The site on this target, a Clp amino terminal domain-containing protein from a Streptosporangiales pathogenicity island, poses a mixed chemical problem. Leucines and an isoleucine lie on its helices among arginines and a histidine, beside a loop with exposed backbone. A binder has to cover the greasy side chains without stranding their polar neighbours away from water or a partner.

The target sequence is: MRVFHRRIKVLHRPVSPLLTWNAIRTLDLAGKEAADHRHAHIAPEHLLLALTRFESGMAVKALDELGISPQTTLSEVERHIEPGSSAPAGEIPLSPRTERVLRLSHHEATLLGKCHVGTEHLLLGILAEGESIAARILTMMGADLSATRRGVIRVLLREAHEA

The starting design, a 90-residue minibinder, is: MTERERRENEEFLEFLEELVPKFFEDMRRKIERHGLGELEEKRRRLKRELLERLRRSRRSGKTRDLSEAGVVVARVQLRFKREVEERIAA

In silico complex, binder last:
Amino acid sequence: MRVFHRRIKVLHRPVSPLLTWNAIRTLDLAGKEAADHRHAHIAPEHLLLALTRFESGMAVKALDELGISPQTTLSEVERHIEPGSSAPAGEIPLSPRTERVLRLSHHEATLLGKCHVGTEHLLLGILAEGESIAARILTMMGADLSATRRGVIRVLLREAHEA
Amino acid sequence: MTERERRENEEFLEFLEELVPKFFEDMRRKIERHGLGELEEKRRRLKRELLERLRRSRRSGKTRDLSEAGVVVARVQLRFKREVEERIAA
Repeated sequence: MRVFHRRIKVLHRPVSPLLTWNAIRTLDLAGKEAADHRHAHIAPEHLLLALTRFESGMAVKALDELGISPQTTLSEVERHIEPGSSAPAGEIPLSPRTERVLRLSHHEATLLGKCHVGTEHLLLGILAEGESIAARILTMMGADLSATRRGVIRVLLREAHEA
Repeated sequence: MTERERRENEEFLEFLEELVPKFFEDMRRKIERHGLGELEEKRRRLKRELLERLRRSRRSGKTRDLSEAGVVVARVQLRFKREVEERIAA
């Protein structure tokens, strides 16, 4: 189920929420981050931690365009995450805020002419949602939505030209 | 608008203005190499449309207009590149 977001019932037309392989791996890692922190839901903070693990991924490259390393991102998020009180035994659900992040990520992918949600769109989705501690940390580091979208565009266009 | 913001906008506009002609020249070479002449008129039209969009954004000077131009450039170029590549694979 979590690897297939083919339809969102609140929309009137089919949404193609296919994820790139790296984005699927990112969601799986976010679940592990939530479990390791003993949290009952996958929050945008766990998603951001997971994004930093793909050093060759588009999200990390976009942050690099802004001078923000994955090590700095990891450090800042870890400083703000508090341990939870329970260790869930099974699959950890997405928080409602993370569900909004995924819907906004699909919107960002569509704006950029993509059929699949990649790690760069997950990053933009966190910022487009804007209210999570992850979004506030990114903005504090200089990665607001506008700057980050420009960084994503730089990476996408540079890589398309080189290929 | 801050001086840093103005500098960042100018750098981004310069990036787009440099890249758009290079991208469409790369596509012209692929179209010629692979005998895809039916795509040449579309290539010329898309290049013209994107360059006009960039000129409008330069005249505007607004960060919002530049950001929107960046999105349009990305969408058009990535979709056209995919179209060319699909025709090559056919």

All structures and effects on binding here are computed predictions, and none is a laboratory measurement.

The binder meets the site with two helices. From helix 1, E8, F12, F15, L19 and D26 run along the target from R150 to H161. Helix 3 puts A74, Q77 and K81 against the same stretch, while V71, R75, R79 and R82 face the target's L111, L112 and G113. Each round makes one swap in the working design, the best so far, and is judged against it.

The first round is K22->R, and the predicted interface is plausibly as stable as before. Lysine and arginine are both long, flexible cations, and from this spot on helix 1 either one only grazes target H161. The working design keeps K22.

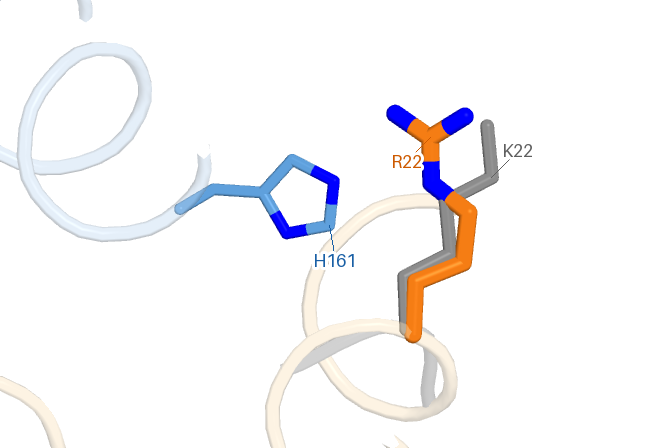
Binder K22->R beside target H161, with the old side chain gray, the new one orange and target residues blue. These views use one predicted model apiece and draw its polar contacts as dashes; the discussion ignores those that don't recur across predictions.

Next is D26->S, which the model says strengthens the interface. The aspartate, on helix 1, hydrogen-bonds to target H161, whereas serine hardly reaches it. Perhaps that bond does not repay the cost of taking water from a carboxylate, though the contacts alone don't explain the gain. S26 is carried forward.

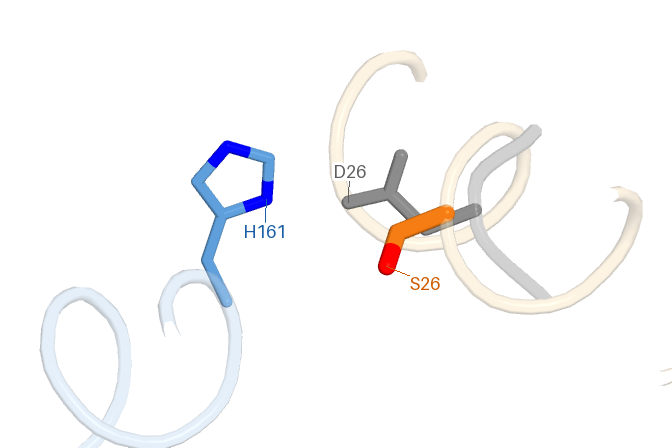
Binder D26->S beside target H161.

If R75->I goes ahead, the working design is predicted to remain the better binder by far. From helix 3, the arginine hydrogen-bonds to the backbone of target L111 and lies against L112 and G113. Isoleucine keeps only the L112 contact. Hydrogen bonds appear elsewhere, but binder V71, A74 and Q77 lose their hold on target L111, I153 and L157, respectively, which suggests that the arginine helps seat the whole helix. R75 stays.

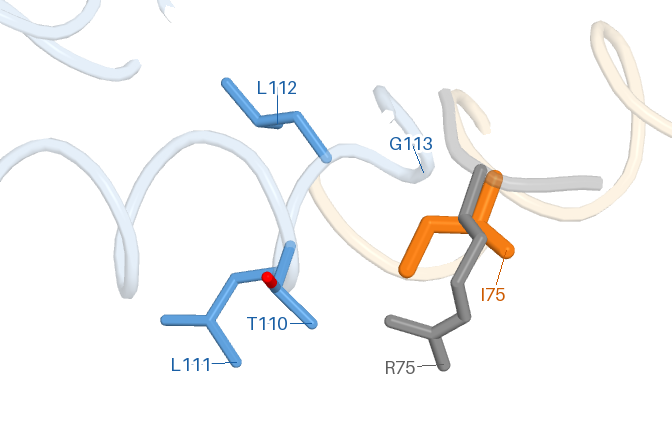
Binder R75->I with target T110, L111, L112 and G113.

R75->L comes back flagged for a large drop in predicted affinity. Leucine also touches only target L112, and despite new contacts elsewhere, binder V71 and A74 again lose packing. Since both branching patterns fare badly, I infer that what is missing is arginine's reach and its ability to donate a hydrogen bond. The swap is dropped.

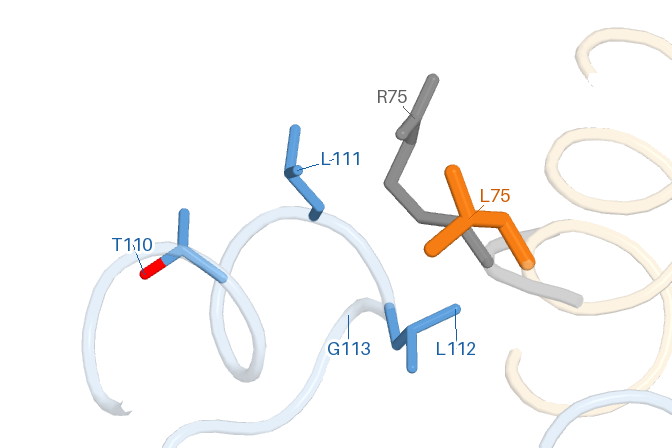
Binder R75->L with target T110, L111, L112 and G113.

My read of the prediction for V71->F is probably a large loss in affinity. The valine on helix 3 nestles against target L111 and L112, but phenylalanine meets only L112, and binder R82 loses its bond to the target's G113 backbone. The ring is likely too bulky here, so V71 remains.

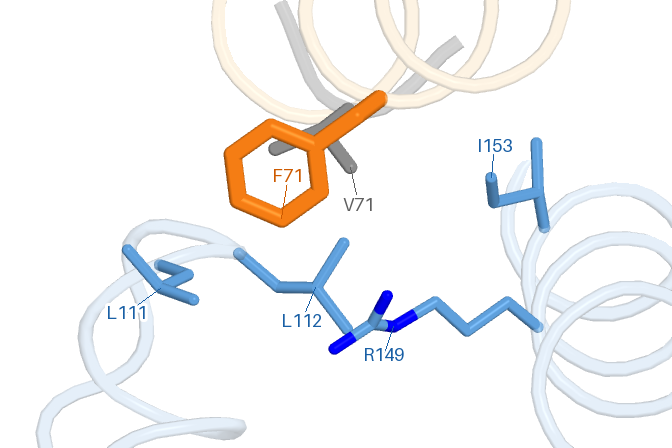
Binder V71->F with target L111, L112, R149 and I153.

After L19->D, the modelled interface is plausibly more stable. Aspartate preserves this helix 1 position's packing against target L157 and H161 and adds a hydrogen bond to the histidine. Elsewhere, binder N9 gains a bond to target R150, while binder Q77 leaves target L157. The benefit could come from the new bonds or from a smaller side chain fitting more easily. D19 joins the working design.

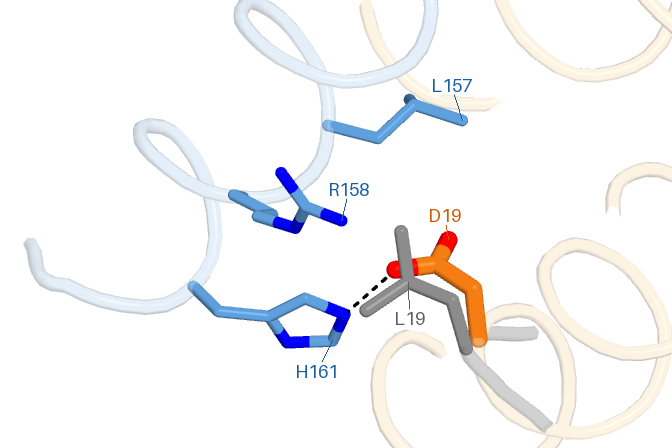
Binder L19->D with target L157, R158 and H161.

The model says F12->V weakens the interface severely. The phenylalanine on helix 1 spreads across target R150, I153 and R154, and with valine the binder cannot be placed reliably at all. An aromatic face suits an isoleucine flanked by arginine stems, and valine is presumably too small to span them. F12 is retained.

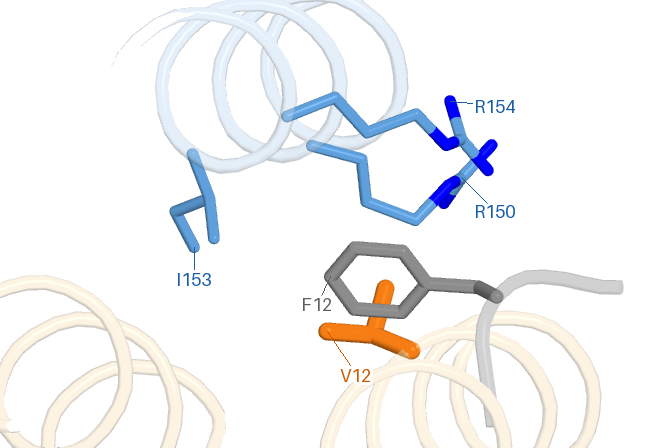
Binder F12->V with target R150, I153 and R154.

Should L66->W go ahead, the working design is expected to stay the better binder. The leucine on helix 3 rests against target R150, whereas tryptophan finds no lasting contact. Binder V71 picks up target L112, but binder F15 and R82 lose target R158 and G113, respectively. The indole may not fit where leucine does, and L66 stays.

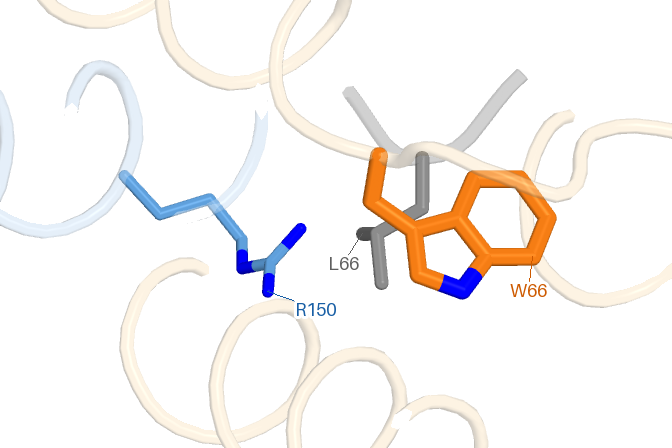
Binder L66->W beside target R150.

For K22->H, predicted affinity is flagged as down. Histidine settles against target H161, which lysine only brushes, so closer contact is no guarantee of improvement. As arginine is tolerated here, a flexible positive side chain may be what counts, though the contacts don't establish that. K22 is kept.

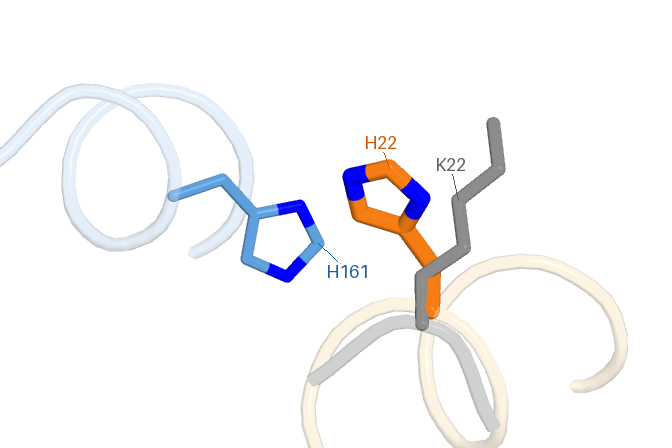
Binder K22->H beside target H161.

I read R82->Y as probably making no real difference to computed affinity. The arginine on helix 3 bonds to the backbone of target G113, while tyrosine has no consistent partner, and the bond from binder N9 to target R150 goes too. Both bonds therefore look dispensable. With nothing gained, R82 remains.

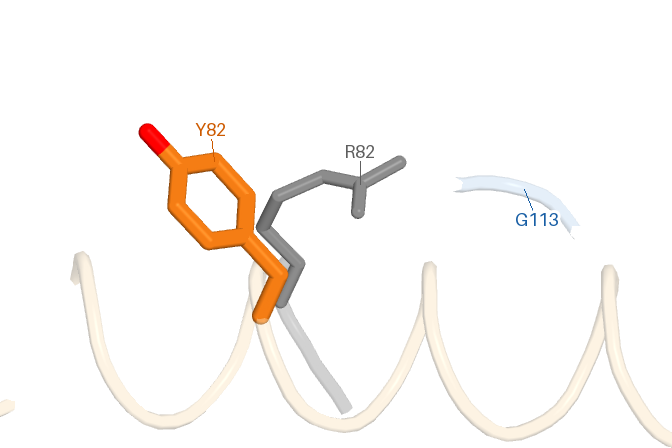
Binder R82->Y beside target G113.

With D19->V, the predicted interface is plausibly just as stable. Valine still sits against target L157 and H161 but cannot form the hydrogen bond, and binder L78 gains contact with target K114. That new packing may compensate, or aspartate's advantage over leucine may lie mostly in being compact, as valine is. The working design keeps D19.

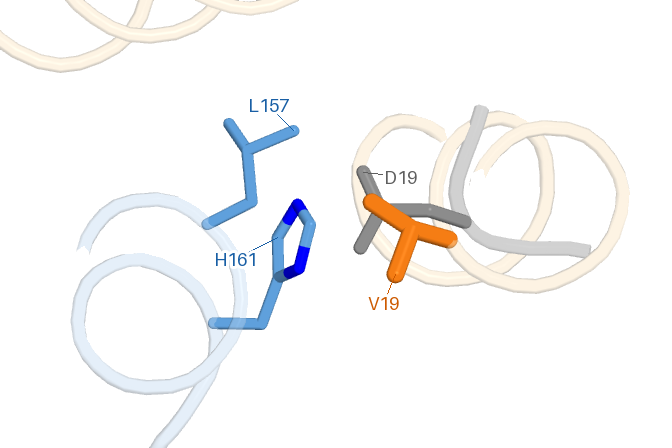
Binder D19->V with target L157 and H161.

According to the model, E8->S greatly weakens the interface. This helix 1 glutamate, salt-bridged to target R150 in the starting design, only skims it in the working design. Serine bonds to target E108 instead, with the binder in a different pose. My inference is that the negative charge helps orient the binder against the arginines even without close contact. E8 stays.

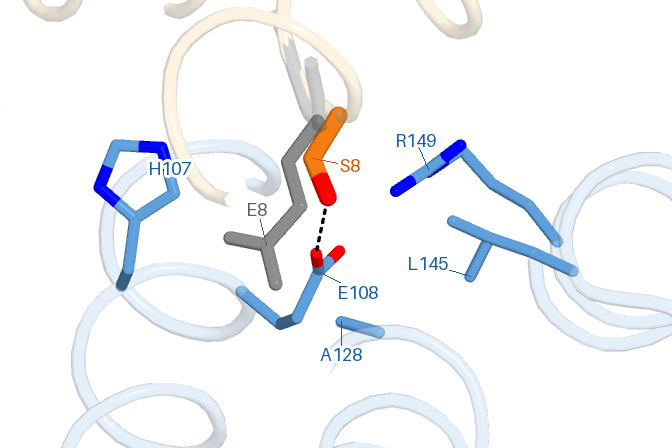
Binder E8->S with target H107, E108, A128, L145 and R149, the old binder laid onto the new pose.

If L16->W is made, the working design is predicted to be much the better binder. The leucine on helix 1 scarcely meets target L157, yet tryptophan leaves the model without a dependable binding mode. Light contact need not mean spare room, and the indole may crowd either the interface or the binder's own helices. L16 is retained.

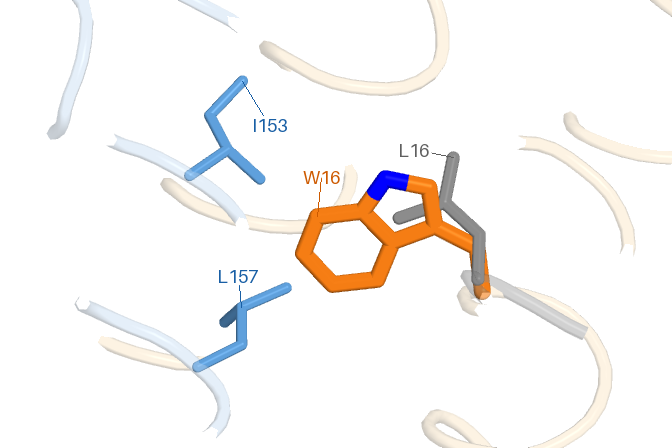
Binder L16->W with target I153 and L157, the variant laid onto the earlier design's pose.

S67->D is flagged for a rise in predicted affinity. The serine on helix 3 hydrogen-bonds to target R150. Aspartate turns that into a salt bridge and also bonds to target S146, while binder V71 gains packing on target L112. A short carboxylate seems well suited to serving a guanidinium and a hydroxyl at once. D67 is carried forward.

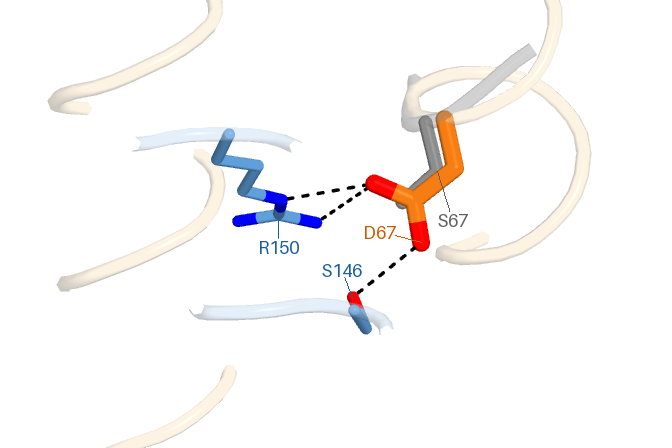
Binder S67->D with target S146 and R150.

My read on N9->E is probably no real change in modelled affinity. The asparagine on helix 1 hydrogen-bonds to target R150, and glutamate makes only glancing contact. Its charge may offset the lost bond, or add little with binder D67 already paired there. N9 stays.

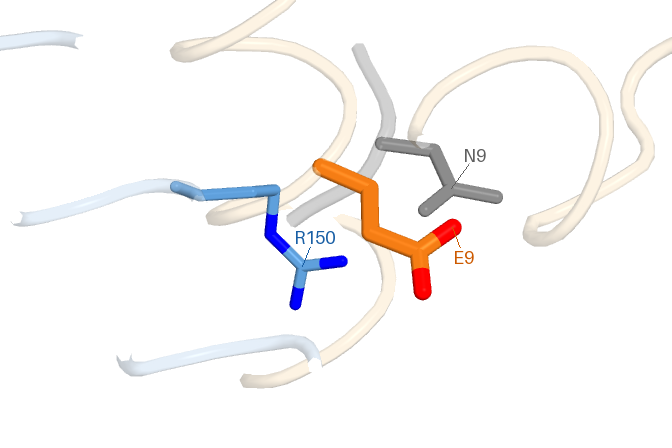
Binder N9->E beside target R150.

The best design overall carries L19->D + D26->S + S67->D. It is predicted to bind far better than the start, with a confidently modelled interface.

Its sequence is: MTERERRENEEFLEFLEEDVPKFFESMRRKIERHGLGELEEKRRRLKRELLERLRRSRRSGKTRDLDEAGVVVARVQLRFKREVEERIAA

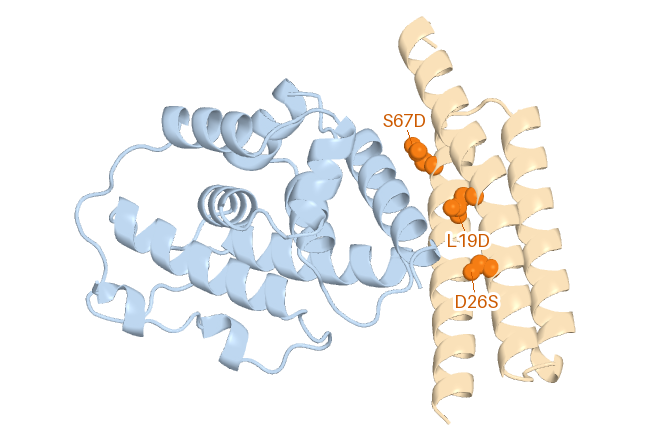
The whole final complex, with the target pale blue, the binder pale orange and the side chains of L19->D + D26->S + S67->D as orange spheres.

The predictions favor a binder with an aromatic ring at position 12 over target R150, I153 and R154, a small hydrophobe at 71 against target L111 and L112, and arginine at 75 reaching the L111 backbone. They also favor acidic residues at binder 8 and 67, near target R150. Toward target H161, they prefer compact side chains, aspartate or valine at 19 and serine at 26, with lysine or arginine at 22. Binder positions 9 and 82 look more forgiving. The changes to avoid are shrinking the binder's F12, removing the charge of E8, trading R75 for an aliphatic residue, placing histidine at 22, and forcing large aromatics into 16, 66 or 71.